The target is a rhodanese-like domain protein from a mine drainage metagenome: MTELQVPSIRAHELRNRVQRGERLALLDVRTPDEYEAIHAAGAILIPLDQFTSETVVNRLAAEGLSSTDQIYVLCHSGRRAMTACERVIHELPNVVHIQGGTLAWAQEGLPVVSGGEPNET

The starting binder is a nanobody, numbered sequentially along its chain: QVQLQESGGGLVQAGGSLRLSCAASGQTSGIVLMGWFRQAPGKEREFVALIYWRRGFTYYADSVQGRFTISRDNAETTVYLQMNSLKPEDTAVYYCAALRIDSSPVRRAYFYWGQGTQVTVSS

Modelled complex:
């Protein structure tokens, strides 16, 4: 079996799409407490210990988002997001890791939410 | 504006310890988290550790997990990085960072950097 490589991108590469108001499939694999403190606007919380292809597909469907378009995954440093992507890559080859996670997202000036609930969109 | 001042860097032998401090001043209300990044010569700045301000949760890069501890002083807007079991690979300029969110309807995020403090670990 050939091991699929998880693509990585910088938050900067998503800037124009986000600024145009495009709705992205954006998954946050951090803890609920980390998410509540701050998260990328529109990010859907699926903590790493619950991150499977089934939970991803079900949560995206519940939000009205496609699971066949690019699925962006973030955390803080990228390690948890990479682990999550590697877990599902053979069933969801369209996952993409965001380098530097939520901090890089905020550094780029992209929208964030602080103190929000996990089901915000 | 938030100003960040690092201190505590220096030269230390491998296996040794250092404690970095970072004091925040100015418009510190609205700070959501503070943390540390580092940059070795010829490399990009990389994440080291952070602490969420209100509830005190911490997160670490894998390369420092178990060796470094971030903490804060509740009475002052100050964060610390206790660095134990230091390795030559930890040699870098260490930067304090803070993320503040304003209360405007747009909710703008502001990212602040300190000037950096050099840590050199010799073998």
């Amino acid at each position: 079996m050939t091991e699929l490589q998880v693509p990585s991108i910088r938050a900067h590469e998503l800037r124009n799409r986000v600024q145009r108001g495009e709705r992205l499939a954006l998954l946050d694999v951090r803890t609920p407490d980390e998410y509540e403190a701050i998260h990328a606007a529109g990010a859907i919380l699926i903590p790493l210990d619950q991150f499977t292809s089934e939970t991803v597909v079900n949560r995206l469907a519940a939000e009205g988002l496609s699971s066949t378009d690019q699925i962006y995954v973030l955390c803080h440093s990228g390690r948890r997001a990479m682990t999550a992507c590697e877990r599902v890559i053979h069933e969801l080859p369209n996952v993409v890791h965001i380098q530097g996670g939520t901090l890089a997202w905020a550094q780029e000036g992209l929208p964030v939410v602080s103190g929000g609930e996990p089901n915000e969109t | 504006q938030v100003q960040l001042q690092e201190s505590g860097g220096g030269l230390v032998q491998a296996g040794g310890s250092l404690r970095l401090s970072c004091a925040a001043s100015g418009q510190t209300s609205g700070i959501v988290l503070m943390g540390w990044f580092r940059q070795a010569p010829g490399k990009e700045r990389e994440f080291v550790a952070l602490i969420y301000w209100r509830r005190g949760f911490t997160y670490y890069a894998d390369s420092v997990q178990g060796r470094f501890t971030i903490s804060r002083d509740n009475a002052e807007t100050t964060v610390y990085l206790q660095m134990n079991s230091l390795k030559p690979e930890d040699t870098a300029v260490y930067y304090c960072a803070a993320l503040r969110i304003d209360s405007s309807p747009v909710r703008r995020a502001y990212f602040y950097w300190g000037q950096g403090t050099q840590v050199t670990v010799s073998s």

All structures and binding effects described here are predicted by computation, and none has been measured at the bench.

The first mutant, F111I, is predicted to bind worse than the starting design, which remains the incumbent. Binder Phe111, in CDR3, rests against target Gln107. With isoleucine there, the complex cannot be modelled reliably. A shorter, branched side chain may be a poor stand-in for a flat ring on this target helix.

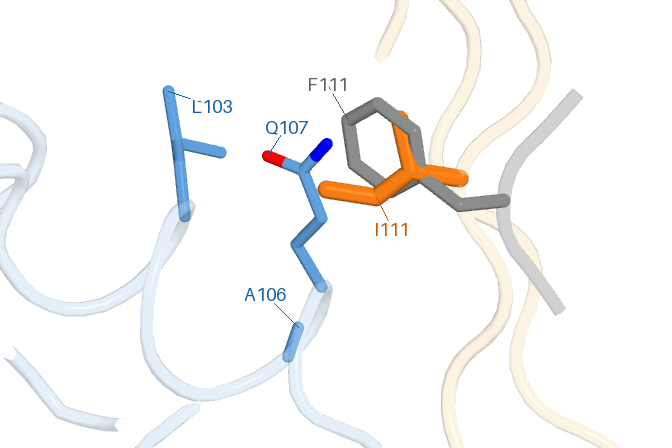
F111I beside target Leu103, Ala106 and Gln107, with the old side chain in gray, the new one in orange and target residues in blue. Throughout, dashed lines are the polar contacts of just the one model drawn; the text follows the consensus of the predictions, so the two can differ.

Y110K, one position earlier in CDR3, underperforms the starting design in silico and is set aside. Binder Tyr110 has no consistent contact with the target, and the mutant's placement is uncertain, so the contacts do not explain the loss.

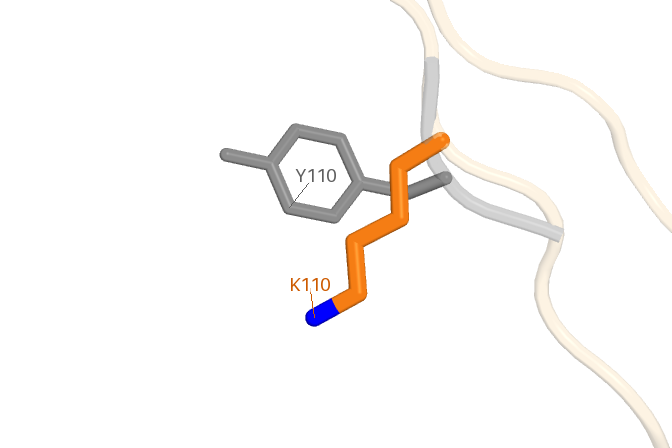
Y110K, with no target residue near enough to draw.

With Y52H/F57Y in CDR2, predicted binding is weaker. In the incumbent, Tyr52 hydrogen-bonds to target Arg30 and His76 and lies against Glu34, Ala37 and His76, while binder Phe57 covers target Asp33. The mutant yields no trustworthy binding geometry. Histidine may be too short to reach the tyrosine's hydrogen-bond partners, though its effect cannot be separated from that of F57Y.

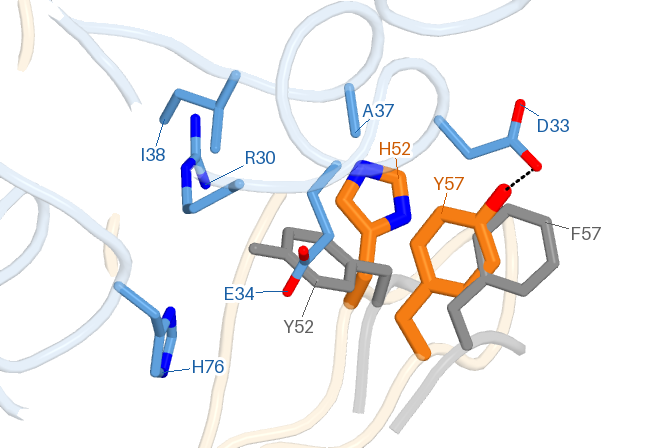
Y52H/F57Y among target Arg30, Asp33, Glu34, Ala37, Ile38 and His76.

F57E/T58P/I101M/P105S outperforms the starting design in silico and becomes the incumbent. In CDR3, Ile101 touches only target Ile38, whereas the longer, flexible Met101 also reaches Val112 and Val113. In CDR2, Glu57 gives up the ring's packing on target Asp33 and puts a negative charge beside it, normally a liability. Binder positions 58 and 105 have no lasting contact before or after.

The binder also shifts on the target. Its Phe47 trades target Leu103 for His76, its Tyr52 leaves target His76 and gains a hydrogen bond to Glu34, and its Arg55 settles against target Asp33. Wider hydrophobic coverage by methionine is a plausible source of the gain, but none of the four substitutions is isolated.

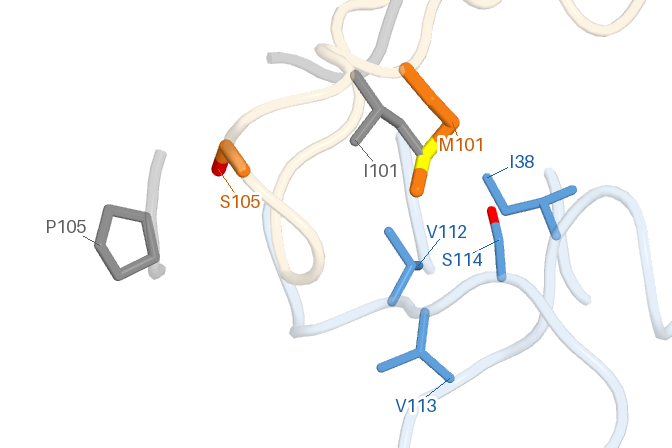
I101M and P105S, shown with target Ile38, Val112, Val113 and Ser114.

R54Y/L99V/M101W/V106A is predicted to bind far worse than the new incumbent. It removes the salt bridge from CDR2 Arg54 to target Glu36 and alters both CDR3 residues that sit on target Ile38, shortening Leu99 and replacing Met101 with a bulky, rigid ring. Binder Val106 has no regular partner to lose. No dependable complex emerges, so a poorer fit around target Ile38 is only an inference.

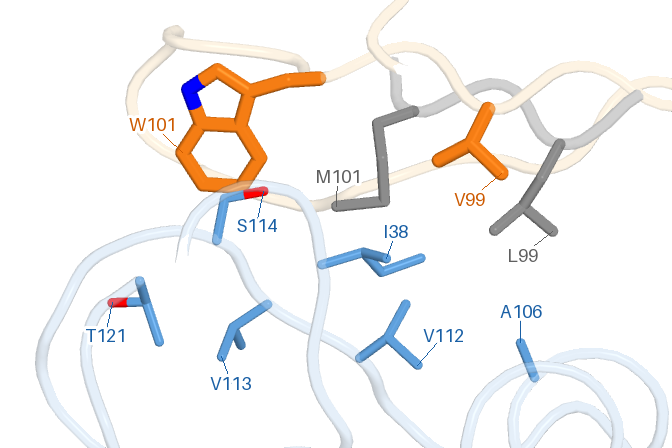
M101W and L99V near target Ile38, Ala106, Val112 and Val113.

S29F/L33S/R55K/R107T underperforms by a wide margin in silico. In the incumbent, CDR1 Leu33 meets target Leu103, and CDR2 Arg55 both packs and forms a salt bridge with target Asp33. Binder Arg107, in CDR3, only grazes target Leu110, Pro111 and Val112, and binder Ser29 makes no stable contact. The mutant cannot be placed with confidence. Serine probably gives up the hydrophobic contact at 33, and lysine keeps the charge at 55 but lacks arginine's broad, flat head.

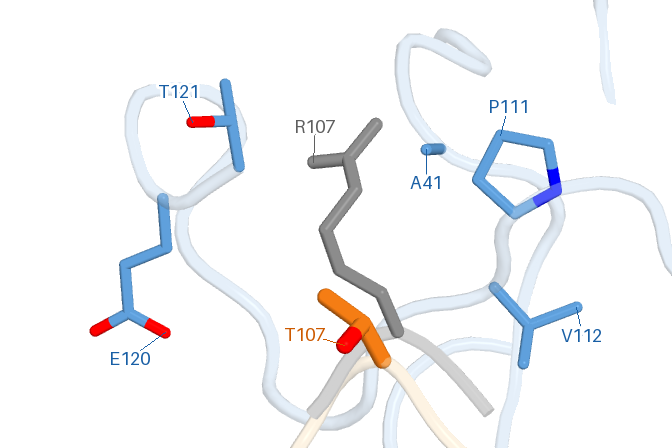
R107T with target Ala41, Pro111, Val112, Glu120 and Thr121.

Predicted binding is essentially unchanged by L50V/Y59N/V106Y/R107Y, and the incumbent stays. In CDR2, Val50 and Asn59 both keep contact with target His76, but Asn59 loses the tyrosine's reach to target Glu34 and Arg80. In CDR3, Tyr106 brushes target Val112 and Val113, and Tyr107 forms a backbone-to-backbone hydrogen bond with Val112. Elsewhere, binder Tyr52 returns to target His76 at the cost of its hydrogen bond to Glu34, and binder Glu57 gains one to target Thr31. The gains and losses may simply cancel.

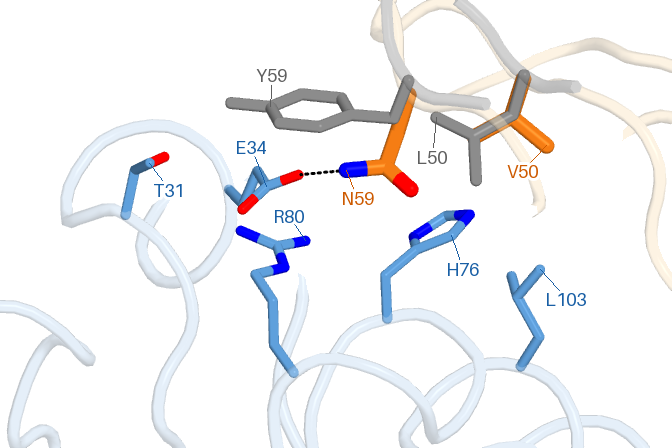
Y59N and L50V alongside target Thr31, Glu34, His76, Arg80 and Leu103.

The single substitution W53I, in CDR2, weakens predicted binding and is not kept. Neither tryptophan nor isoleucine holds a contact with the target here, which leaves the loss without a visible cause at the interface.

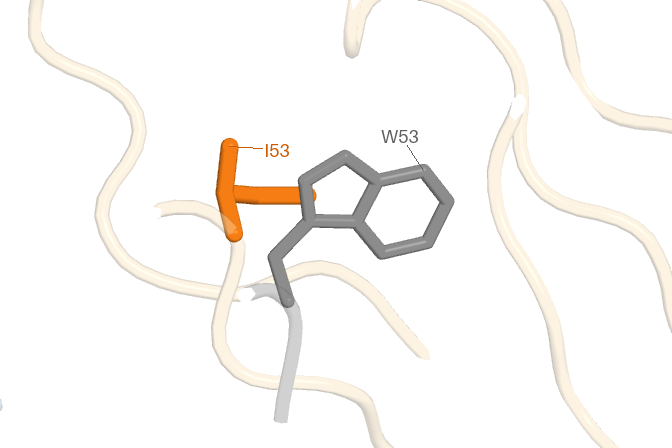
W53I, with no target residue within drawing range.

L33F/F111Y is predicted to bind much worse than the incumbent. Binder Leu33 in CDR1 and Phe111 in CDR3 converge on target Leu103, with Phe111 also against Gln107. Both substitutions add bulk, and tyrosine brings a polar hydroxyl as well. Crowding around the target leucine is one reading, although the mutant's structure is too uncertain to confirm it or to assign blame.

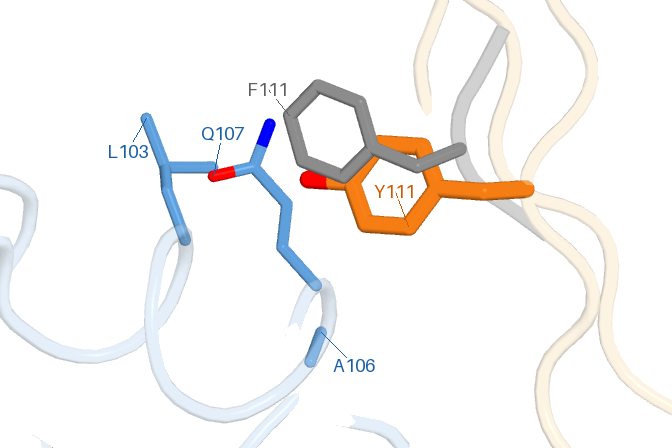
F111Y next to target Leu103, Ala106 and Gln107.

For Y52S/R54K, predicted binding is far weaker. The incumbent's Tyr52 hydrogen-bonds to target Arg30 and Glu34 and lays its ring on Glu34 and Ala37, while its Arg54 pairs with target Glu36. The mutant has no well-defined position on the target. Lysine at least preserves the charge, whereas serine's hydroxyl sits much too close to the backbone to replace tyrosine's, making Y52S the likelier cause.

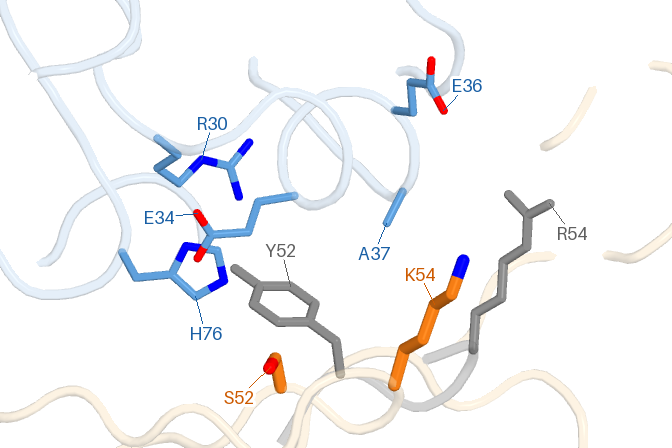
Y52S/R54K among target Arg30, Glu34, Glu36, Ala37 and His76.

Y110K, now made on the F57E/T58P/I101M/P105S background, is predicted to bind better and joins the incumbent. Like the tyrosine, Lys110 has no persistent target contact, but binder Leu50 gains packing against target Leu103. The same substitution lowers predicted binding in the starting design, so its effect appears indirect and dependent on the surrounding sequence, perhaps through the conformation of CDR3.

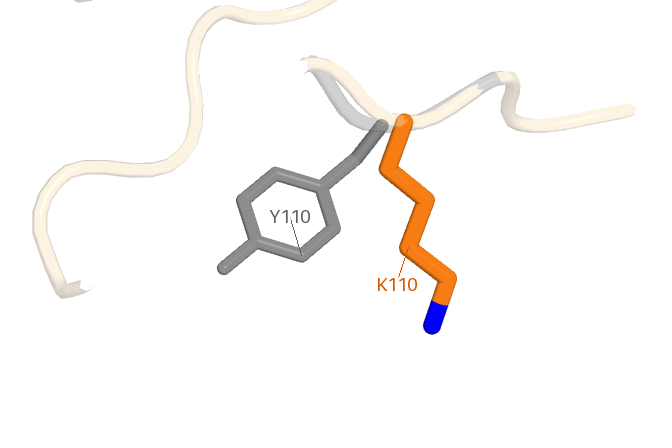
Y110K, with no target residue close enough to appear.

Y52D/Y59R heavily underperforms this incumbent in silico. Two CDR2 rings are replaced by charges: Tyr52, which hydrogen-bonds to target Arg30 and Glu34, and Tyr59, which lies on target His76 and Arg80. No reliable arrangement is found for the mutant. In the old geometry, aspartate would face the target's acidic Glu34 and arginine its basic Arg80, so repulsion may compound the lost packing.

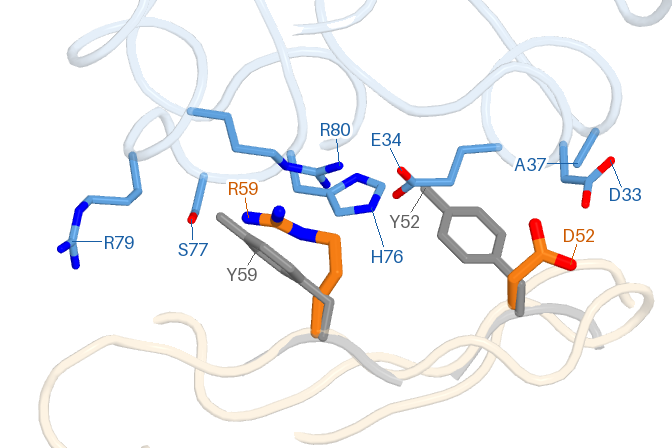
Y59R and Y52D laid onto the incumbent's pose, with target residues including Glu34, His76 and Arg80.

L50F/Y52L is predicted to bind far worse. Binder Phe50 keeps the leucine's target partners, His76 and Leu103. Binder Leu52 still touches target Glu34, but its side chain cannot hydrogen-bond to Arg30 or Glu34, and farther away binder Arg107 loses contact with target Pro111. This suggests that packing alone is insufficient at position 52, although the added bulk at 50 may contribute.

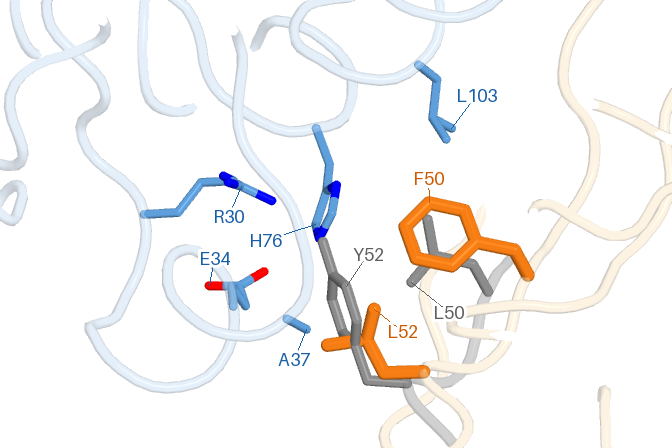
L50F/Y52L with target Arg30, Glu34, Ala37, His76 and Leu103.

With W53I/D102E, predicted binding is stronger, and both substitutions pass into the incumbent. Neither CDR2 position 53 nor CDR3 position 102 steadily contacts the target, before or after. The changes appear elsewhere: binder Glu57 gains a hydrogen bond to target Thr31 and packing on Glu34, while binder Tyr52 loses its hydrogen bond to target Glu34 and binder Arg54 its salt bridge to target Glu36. Since W53I alone underperforms on the earlier background, the difference could come from Glu102, from Lys110 already being present, or from the combination.

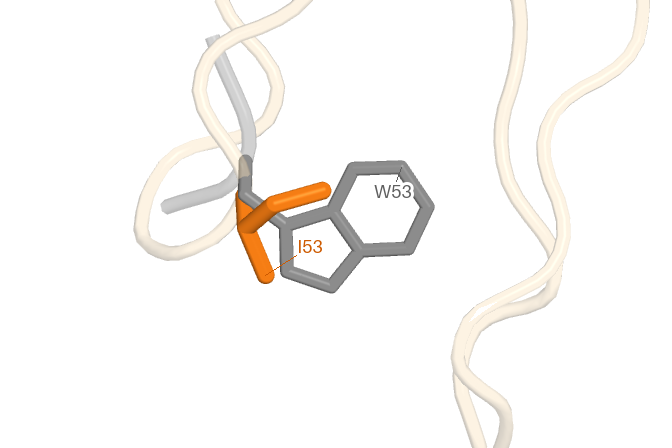
W53I, with no target residue lying near enough to show.

E57V/L99V/R107G/A109L underperforms severely in silico. In the incumbent, Arg107 now pairs its backbone with that of target Val112, rests on Val113 and hydrogen-bonds to Asn119. Glycine removes that side chain and may loosen CDR3. Valine at binder position 57 cannot supply the glutamate's hydrogen bond to target Thr31, and at 99 it has less reach toward target Ile38 and Ala106. Binder Ala109 only skims target Ile38, Ala106 and Val112, where leucine may not fit. Without a credible model of the mutant complex, these explanations stay open.

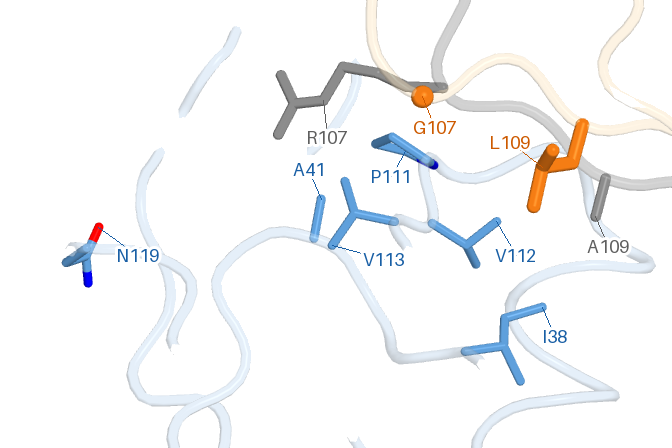
R107G and A109L near target Ile38, Pro111, Val112, Val113 and Asn119.

Predicted binding is much weaker for L99I/R108L, both in CDR3. Binder Leu99 sits against target Ile38 and Ala106, whereas Ile99 makes only glancing contact with Ile38 and Leu103. Binder Arg108 hydrogen-bonds to the backbone of target Gly109, whereas Leu108 merely brushes Gly109, Leu110 and Val112. New packing between binder Phe111 and target Ala106 does not compensate. As with valine, branching next to the backbone may suit position 99 poorly, but the lost hydrogen bond could matter as much.

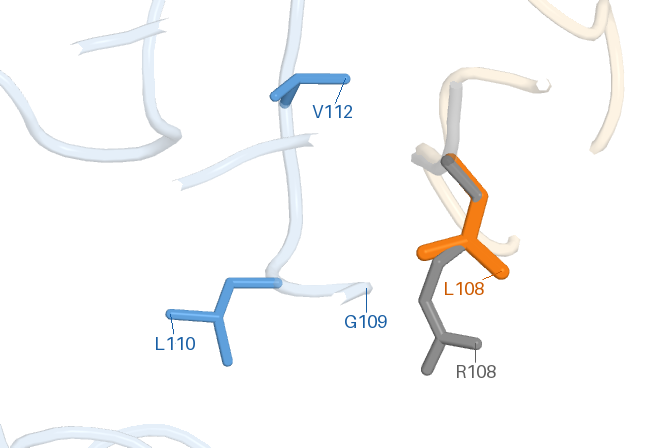
R108L beside target Gly109, Leu110 and Val112.

M101I/R107T is predicted to bind far worse, and the incumbent stands. Binder Ile101 retains target Ile38 but no longer reaches Val112. Binder Thr107 keeps the backbone hydrogen bond to target Val112 while losing Val113 and Asn119, and binder Glu57 loses its bond to target Thr31. Backbone pairing alone seems insufficient, with long side chains apparently helping CDR3 cover this stretch of the target.

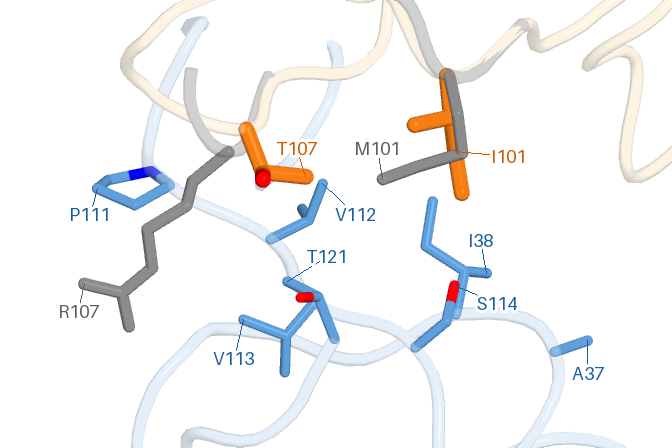
M101I/R107T with target residues including Ile38, Pro111, Val112 and Val113.

The best design overall carries W53I/F57E/T58P/I101M/D102E/P105S/Y110K. It is predicted to bind far better than the starting nanobody, and its interface is modelled with confidence.

Its sequence is: QVQLQESGGGLVQAGGSLRLSCAASGQTSGIVLMGWFRQAPGKEREFVALIYIRRGEPYYADSVQGRFTISRDNAETTVYLQMNSLKPEDTAVYYCAALRMESSSVRRAKFYWGQGTQVTVSS

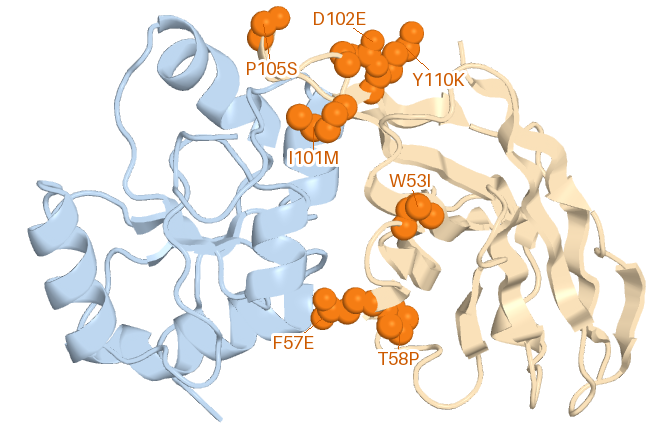
The whole final complex, with the target in pale blue, the binder in pale orange and side chains that differ from the start as orange spheres.

The predictions favor a binder that meets the target's polar surface with CDR2 tyrosines. Binder Tyr52 supplies a ring for target Glu34, Ala37 and His76, plus hydrogen bonds to Arg30 and His76. Every mutant that replaces it underperforms in silico, though each carries a second substitution. Binder Tyr59 covers target His76 and Arg80 but seems more tolerant, since one mutant with asparagine there breaks even. Complementary charges flank these rings, with binder Arg55 on target Asp33 and framework Asp62 on target Arg79. Binder Glu57 is accommodated despite the nearby target acids, perhaps helped by its hydrogen bond to Thr31.

On the target's hydrophobic surface, the predictions favor closely fitted nonpolar side chains: binder Val32, Leu99 and a long, flexible Met101 around target Ile38, and binder Phe47, Leu50 and Phe111 around target Leu103. They also favor long hydrogen-bond donors in CDR3, with Arg107 engaging target Val112, Val113 and Asn119, and Arg108 the backbone of target Gly109.

The substitutions to avoid, judged mostly from combined mutants, are smaller residues at binder position 52, valine or isoleucine at 99, glycine or threonine at 107, leucine at 108, and changes in size or shape at 33 and 111. Binder positions without direct contacts, such as 53 and 110, can still move predicted binding in either direction and are best judged in the sequence that will carry them.